User: The target is a type II toxin-antitoxin system RelE/ParE family toxin from Cyanophyceae: MNGSTLYLLEQTVYFEKSFQKLVKTYKSQDEKIRFSQNISNYLDALIINPYPPQARTEPLPSGLKLSQEWRFYKLVIVIAKGASGQIRIMYLLNEKDKIIKPLWIYSHQQFTKRPPDKEIKQVIQEVFEE

The starting design is a 70-residue minibinder: SNLHIIYKQKAVLTKILLDELIEEYKEKEGGKEEVTEEEIENVKSLSSLYKYLVKEYKESLAEYEREKAQ

In silico complex, binder last:
């Protein structure tokens, strides 16, 4: 399996904050635990293969440019019926350096479309500002 | 193999989950300010998450000490 290289998943402050915010929206301990386990499993899978069939390239906010090695992706996850079960994870991928940076996790109950471009732009810019 | 990378991410999410569950426990217990390690170990849902995190901390510390020794 010498062709099997794991990606480095680098924590971002906003991903952690958005995960915490989303966990709070589930009412029971069992729901919170199942949600967290599901997300962890999807991230484990992403570390092994950052191009699962549930992932797609995501348009950058207007006026934002990434350096050539970085790409913007969205992972589409369905964990339950209804808007609260429609989960999205936006992430940055560096194929050259084998790095994944999760940026934002949200449900369609929070945003029926993605979060506002201004906020996505800010989150991405903060990642590269250190 | 970079299994510690996988555990590191899972540990972060597990820590966030445990903190949320601990806050709920505090509220159910009349708004406690602190929860002892003994209390955590006596509540099944908290105990398993806590033990996992302690294991991850020990592994991270060992890794840090190996890197420092170089």
């Amino acid at each position: 399996m010498n062709g099997s290289t794991l990606y480095l998943l680098e924590q971002t402050v906003y991903f952690e904050k958005s995960f915490q915010k989303l966990v709070k929206t589930y009412k029971s301990q069992d729901e919170k635990i199942r949600f967290s386990q599901n997300i962890s499993n999807y991230l484990d899978a992403l570390i092994i293969n950052p191009y699962p069939p549930q992932a797609r390239t995501e348009p950058l906010p207007s006026g934002l440019k990434l350096s050539q090695e970085w790409r913007f992706y969205k992972l589409v996850i369905v964990i339950a019926k209804g808007a609260s079960g429609q989960i999205r994870i936006m992430y940055l991928l560096n194929e050259k350096d084998k790095i994944i940076k999760p940026l934002w996790i949200y449900s369609h109950q929070q945003f029926t479309k993605r979060p506002p471009d201004k906020e996505i732009k800010q989150v991405i810019q903060e990642v590269f500002e250190e | 193999s970079n299994l510690h990378i996988i555990y590191k991410q899972k540990a972060v999410l597990t820590k966030i989950l445990l903190d949320e569950l601990i806050e709920e426990y505090k509220e159910k217990e009349g708004g406690k300010e602190e929860v002892t390690e003994e209390e955590i170990e006596n509540v099944k849902s908290l105990s398993s998450l806590y033990k996992y995190l302690v294991k991850e901390y020990k592994e991270s510390l060992a890794e840090y000490e190996r890197e420092k020794a170089q």

Where do they meet?

Model: The binder's first helix lies across a mostly helical site. Binder Leu13 and Ile16 pack against target Phe19, while binder Leu17 and Leu21 rest on target Ile33. Binder Glu20 and Glu24 form salt bridges with target Lys32. At the other end, binder Ile5, Ile6 and Gln9 cover target Leu8, Leu9, Leu43 and Ile47. All structures and binding effects here are computed predictions, not measurements.

User: Taking the starting design as the baseline, does Leu13Ser send predicted binding up, down, or leave it flat?

Model: Flat. Binder Leu13 packs against target Phe19, Ile39 and Ser40, whereas the small, polar serine makes no lasting contact. The binder adopts a different pose, which may make up for the lost packing, so leucine could still matter in the original arrangement. The swap is not kept.

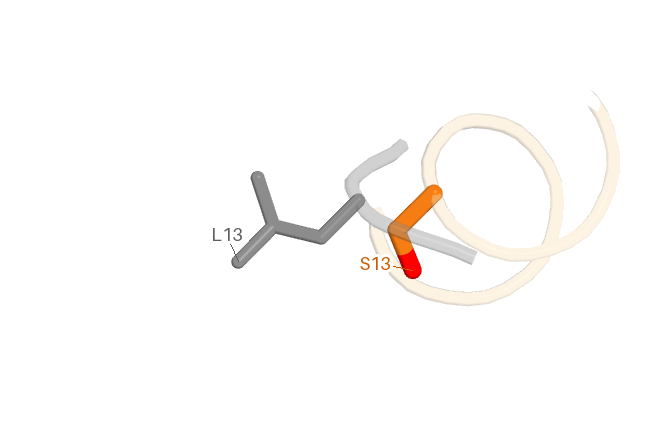
Leu13Ser, with the old binder laid onto the new pose, the old side chain gray and the new one orange; target residues, blue elsewhere, are too distant to draw. The close-ups each come from a single predicted structure, whose polar contacts are dashed; the text goes by what most predictions agree on, which may be fewer bonds.

User: How does the Glu24Lys variant fare against the baseline?

Model: It is predicted to fare far worse. Binder Glu24 packs against target Lys32 and pairs with its charge, and with lysine there the binder has no reliable pose. The likely cause is that an attraction becomes a repulsion between positive charges.

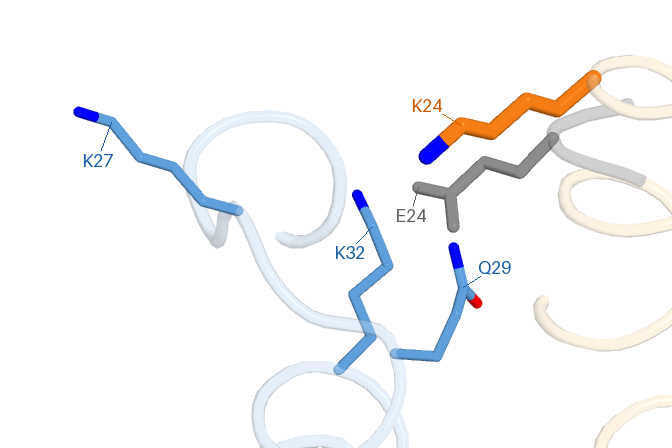
Glu24Lys with target Lys27, Gln29 and Lys32.

User: Is binding stronger or weaker with Glu20Ser?

Model: Much weaker, by prediction. Binder Glu20 lies against target Val23, Lys24 and Lys32, forming a salt bridge with Lys32. The variant cannot be placed with confidence. Serine is short and neutral, so it probably gives up both the reach and the charge that suit these lysines.

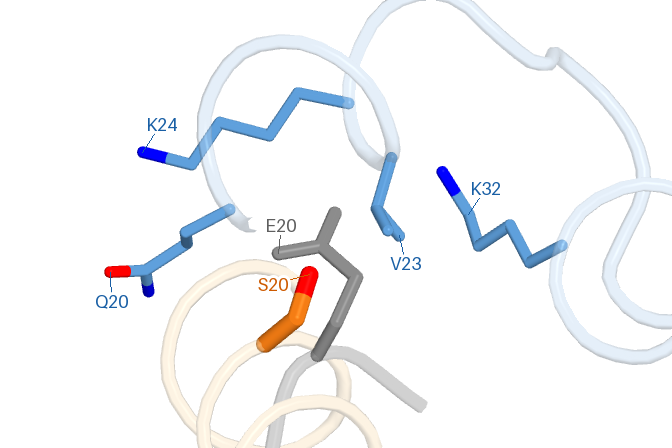
Glu20Ser with target Gln20, Val23, Lys24 and Lys32.

User: Up, down, or flat: what does Leu17Asp do to binding?

Model: Predicted binding goes sharply down. Binder Leu17 sits against target Lys32, Ile33 and Ser36, and no dependable pose emerges with aspartate. Burying a charge beside the isoleucine is probably costly, even with a lysine nearby.

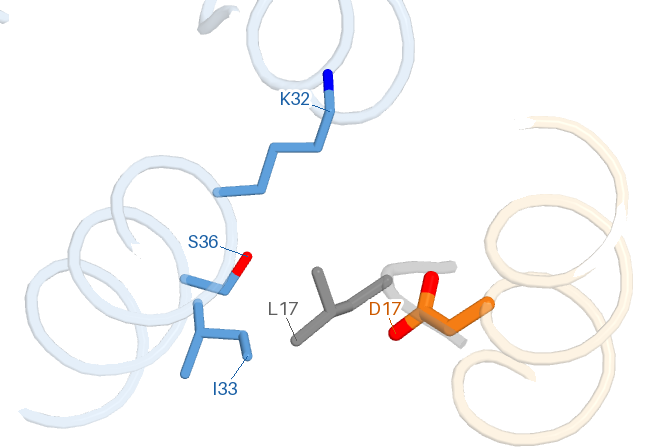
Leu17Asp laid onto the earlier design's pose, with target Lys32, Ile33 and Ser36.

User: How does Glu20Trp compare with the baseline?

Model: It fares far worse in the prediction, and its placement is uncertain. Tryptophan offers plenty of surface for target Val23 and the lysine stems, but cannot replace the salt bridge to target Lys32. Since small and large neutral residues both do badly, lost charge is a plausible shared cause, though bulk may add to it.

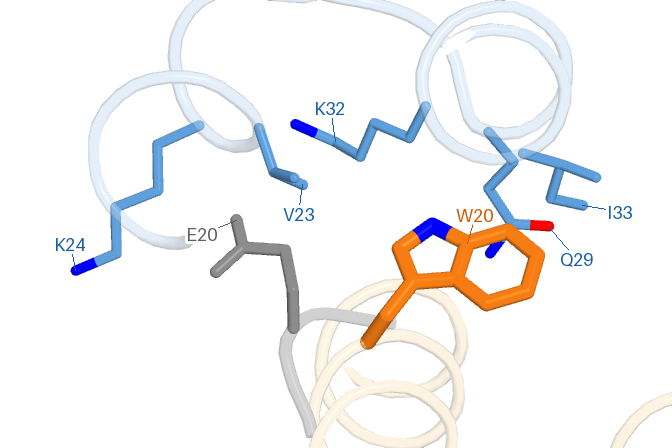
Glu20Trp laid onto the earlier design's pose, with target Val23, Lys24, Gln29, Lys32 and Ile33.

User: Which word fits Ile16Asn, stronger or weaker?

Model: Weaker, by a wide predicted margin. Binder Ile16 nestles against target Glu16, Phe19 and Gln20, while the variant finds no convincing pose. Asparagine is similar in size but polar, which suggests that the target's aromatic ring needs a nonpolar partner here.

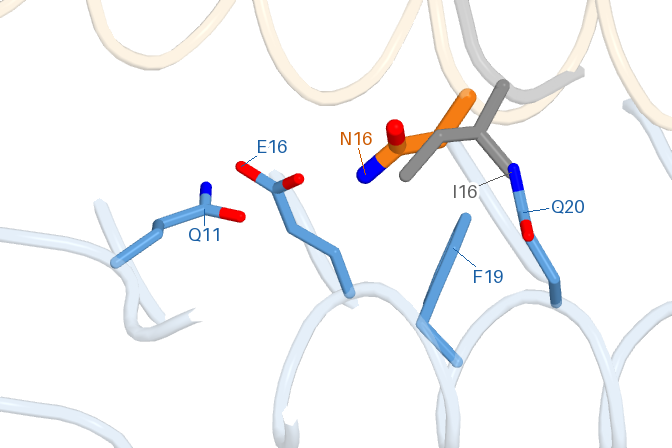
Ile16Asn with target Gln11, Glu16, Phe19 and Gln20.

User: Is binding up, down, or flat for Leu21His?

Model: Down, as modelled. Binder Leu21 touches target Gln29 and Ile33. Histidine leaves the pose unresolved, and its more polar ring may be a poorer cover for the isoleucine.

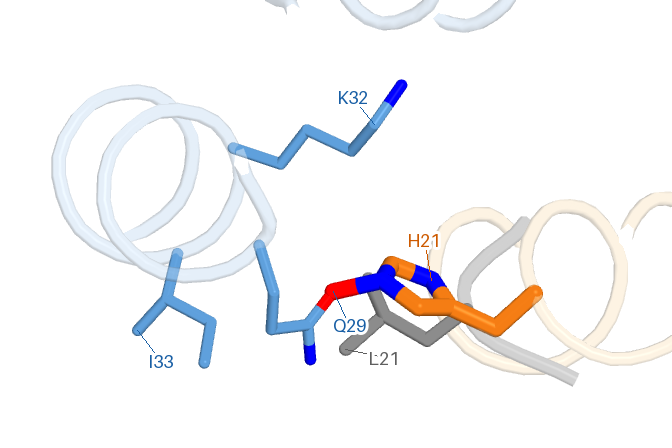
Leu21His with target Gln29, Lys32 and Ile33.

User: How does the Leu17Gln variant fare?

Model: It is predicted to fare far worse. Leucine's packing against target Lys32, Ile33 and Ser36 gives way to an uncertain pose. Glutamine is neutral, so aspartate's charge is unlikely to be the whole problem at this position: both swaps remove a hydrophobic side chain. The starting design is still the baseline.

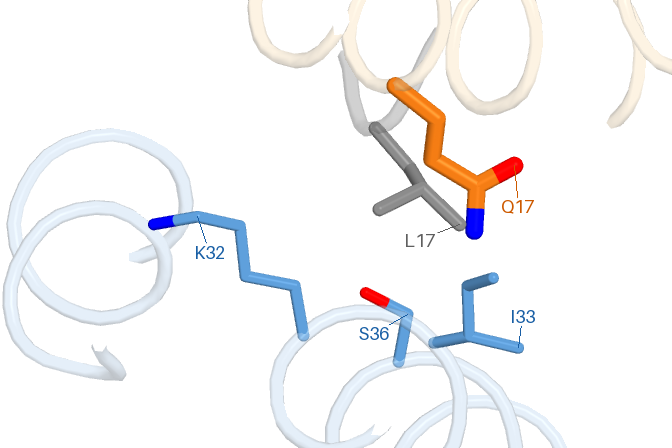
Leu17Gln laid onto the earlier design's pose, with target Lys32, Ile33 and Ser36.

User: Stronger or weaker for Gly30Asp?

Model: Much stronger in the prediction, and this variant becomes the baseline. Neither glycine nor aspartate at binder position 30, in the first helix, keeps a contact with the target. Elsewhere, binder Gln9 gains hydrogen bonds to target Asp44 and to the side chain and backbone of target Ser40, while leaving target Leu9. Binder Ser45 loses its hydrogen bond to target Gln29. Replacing a flexible glycine may steady the helix, but the contacts do not directly explain the gain.

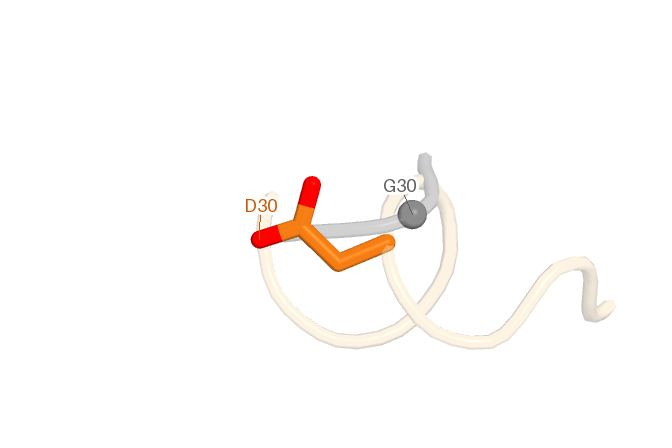
Gly30Asp, with no target residue near enough to draw.

User: Does Glu38Asp move binding up or down, or leave it flat?

Model: Predicted binding is flat. Binder Glu38, on the second helix, sits near the like charge of the target's own Asp30. The shorter aspartate only grazes target Gln29. The swap preserves the charge at what seems a peripheral position, and it is not carried forward.

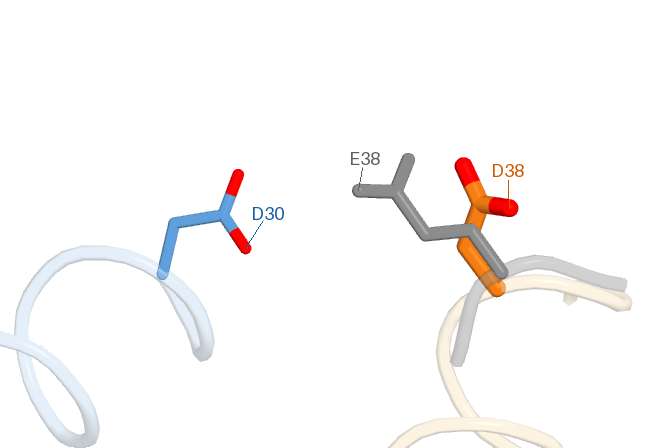
Glu38Asp with the target's Asp30.

User: How does Glu20Asp fare against the baseline?

Model: About equally, by prediction, so glutamate stays. Aspartate no longer packs along target Lys24 and Lys32, but it retains the baseline's salt bridges to them and still touches target Val23. Alongside the serine and tryptophan variants, this suggests that charge matters more than length here.

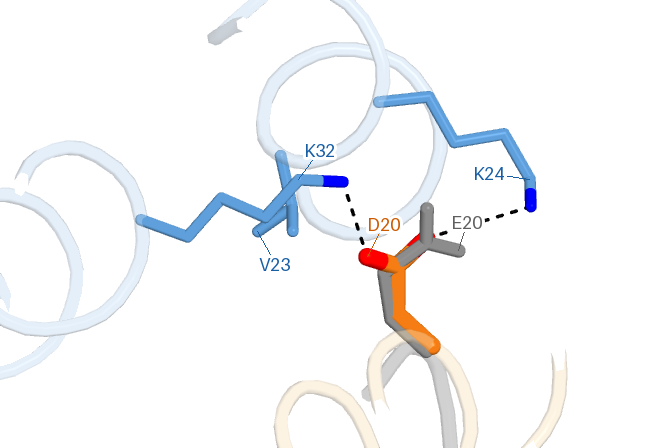
Glu20Asp with target Val23, Lys24 and Lys32.

User: Is the Glu23Ile variant stronger or weaker?

Model: Neither; predicted binding is about equal, and the baseline stands. Binder Glu23 forms a salt bridge with target Lys24, whereas isoleucine finds no regular partner. Binder Glu20 also loses its bridges to target Lys24 and Lys32, while binder Leu21 gains packing against that Lys32. The packing may compensate, but the result cautions against treating any particular Glu20 salt bridge as essential.

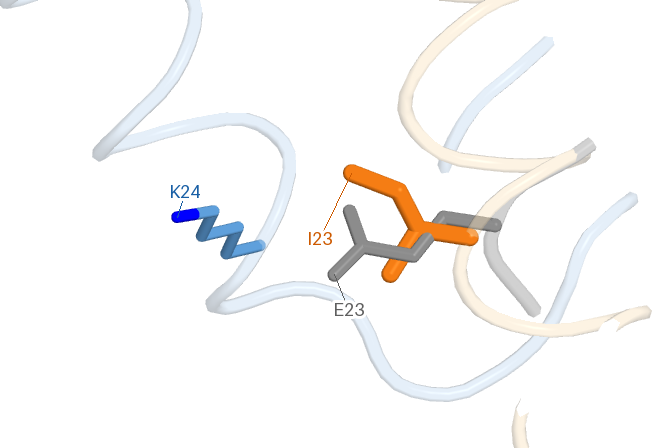
Glu23Ile with target Lys24.

User: Up, down, or flat for Leu21Phe?

Model: Up, in the prediction, and the swap joins Gly30Asp in the baseline. Just before the swap, binder Leu21 touches only target Gln29, while phenylalanine reaches Gln29, Lys32 and Ile33. Binder Glu24 also gains a hydrogen bond to target Gln29, and binder Asn42 loses contact with target Ile33. The broad nonpolar ring probably covers the isoleucine and the lysine's hydrocarbon stem well, without histidine's polarity.

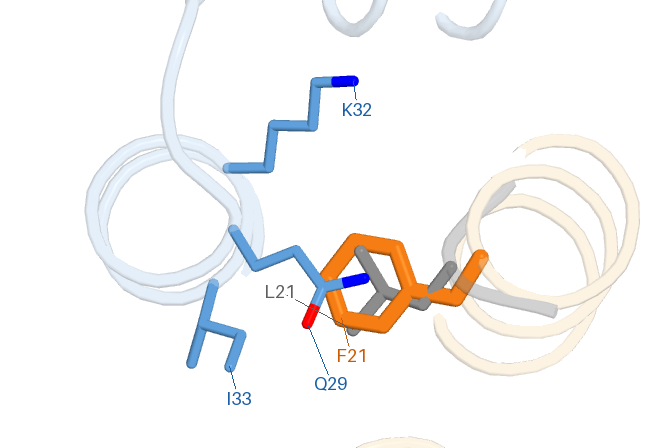
Leu21Phe with target Gln29, Lys32 and Ile33.

User: How does Glu27Lys compare with that baseline?

Model: It is expected to fare about equally and is not kept. Neither side chain at this first-helix position holds a contact with the target. That may be why a charge reversal is tolerated here but not at binder Glu24.

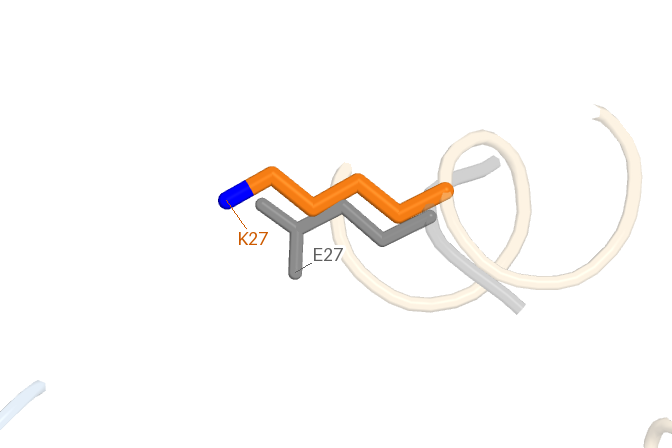
Glu27Lys, with no target residue near enough to draw.

User: Pick the word for Phe21Ser: stronger or weaker?

Model: Far weaker, as computed, so phenylalanine stays. Its ring spans target Gln29, Lys32 and Ile33, whereas serine just brushes Gln29. Binder Leu13 also loses target Ile39, binder Glu39 loses target Gln29, and binder Glu20 loses its salt bridge to target Lys24. Binder Leu17 picks up target Val23 and Ser36, apparently too little to compensate. This again points to a need for nonpolar bulk at position 21.

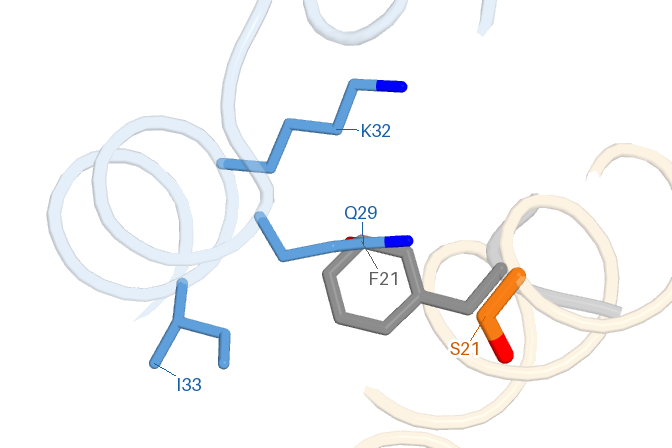
Phe21Ser with target Gln29, Lys32 and Ile33.

User: With Ile6Tyr, is binding up, down, or flat?

Model: Flat, by prediction, and the swap is not kept. Binder Ile6 rests on target Ile47. Tyrosine preserves that contact and adds packing and a hydrogen bond with target Asp44. Nearby, binder Gln9 trades its backbone partner, target Ser40, for target Leu9, which it also packs against. Binder Asn2 shifts from target Leu6 to Leu8, and binder Ile5 leaves target Ile47. The gains and losses appear to cancel.

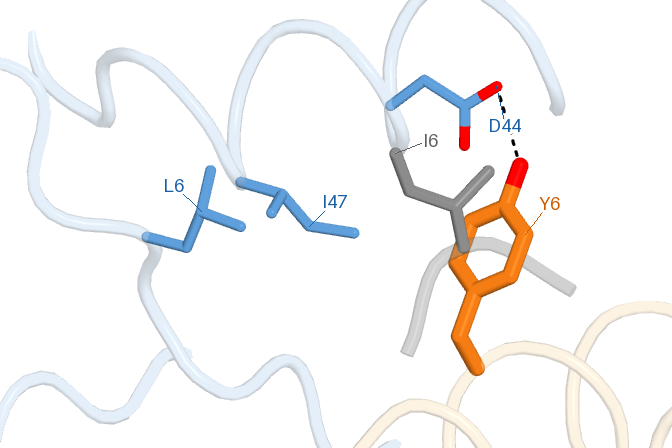
Ile6Tyr with target Leu6, Asp44 and Ile47.

User: Which design is best overall?

Model: The one carrying Gly30Asp and Leu21Phe, which has a confidently modelled interface and is predicted to bind far better than the start. Its sequence is: SNLHIIYKQKAVLTKILLDEFIEEYKEKEDGKEEVTEEEIENVKSLSSLYKYLVKEYKESLAEYEREKAQ

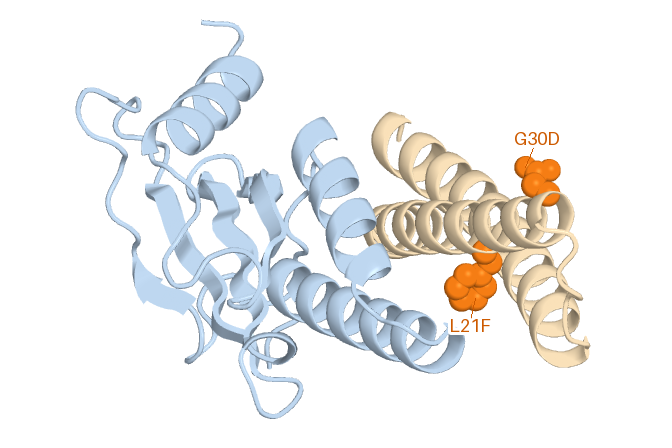
The whole final complex, with the target pale blue, the binder pale orange, and the Gly30Asp and Leu21Phe side chains as orange spheres.

User: What does this target want from a binder?

Model: The predictions favor a helix with a hydrophobic face: binder Ile16 against target Phe19, binder Leu17 against target Lys32 and Ile33, and a large nonpolar residue at binder position 21, where phenylalanine does best of those tried.

Beside that face, they favor acidic side chains at binder positions 20 and 24, near target Lys24 and Lys32, with either glutamate or aspartate at 20. Further along, binder Gln9 and Lys10 make polar contacts with target Ser40 and Asp44, though no swap tests them. Away from the interface, aspartate is favored over glycine at binder position 30, possibly for helix stability.

The swaps tried at binder positions 6, 13, 23, 27 and 38 make little predicted difference, although serine at 13 changes the pose. The predictions argue against polar residues at 16, 17 and 21, against giving up the acid at 20, and against a positive charge at 24.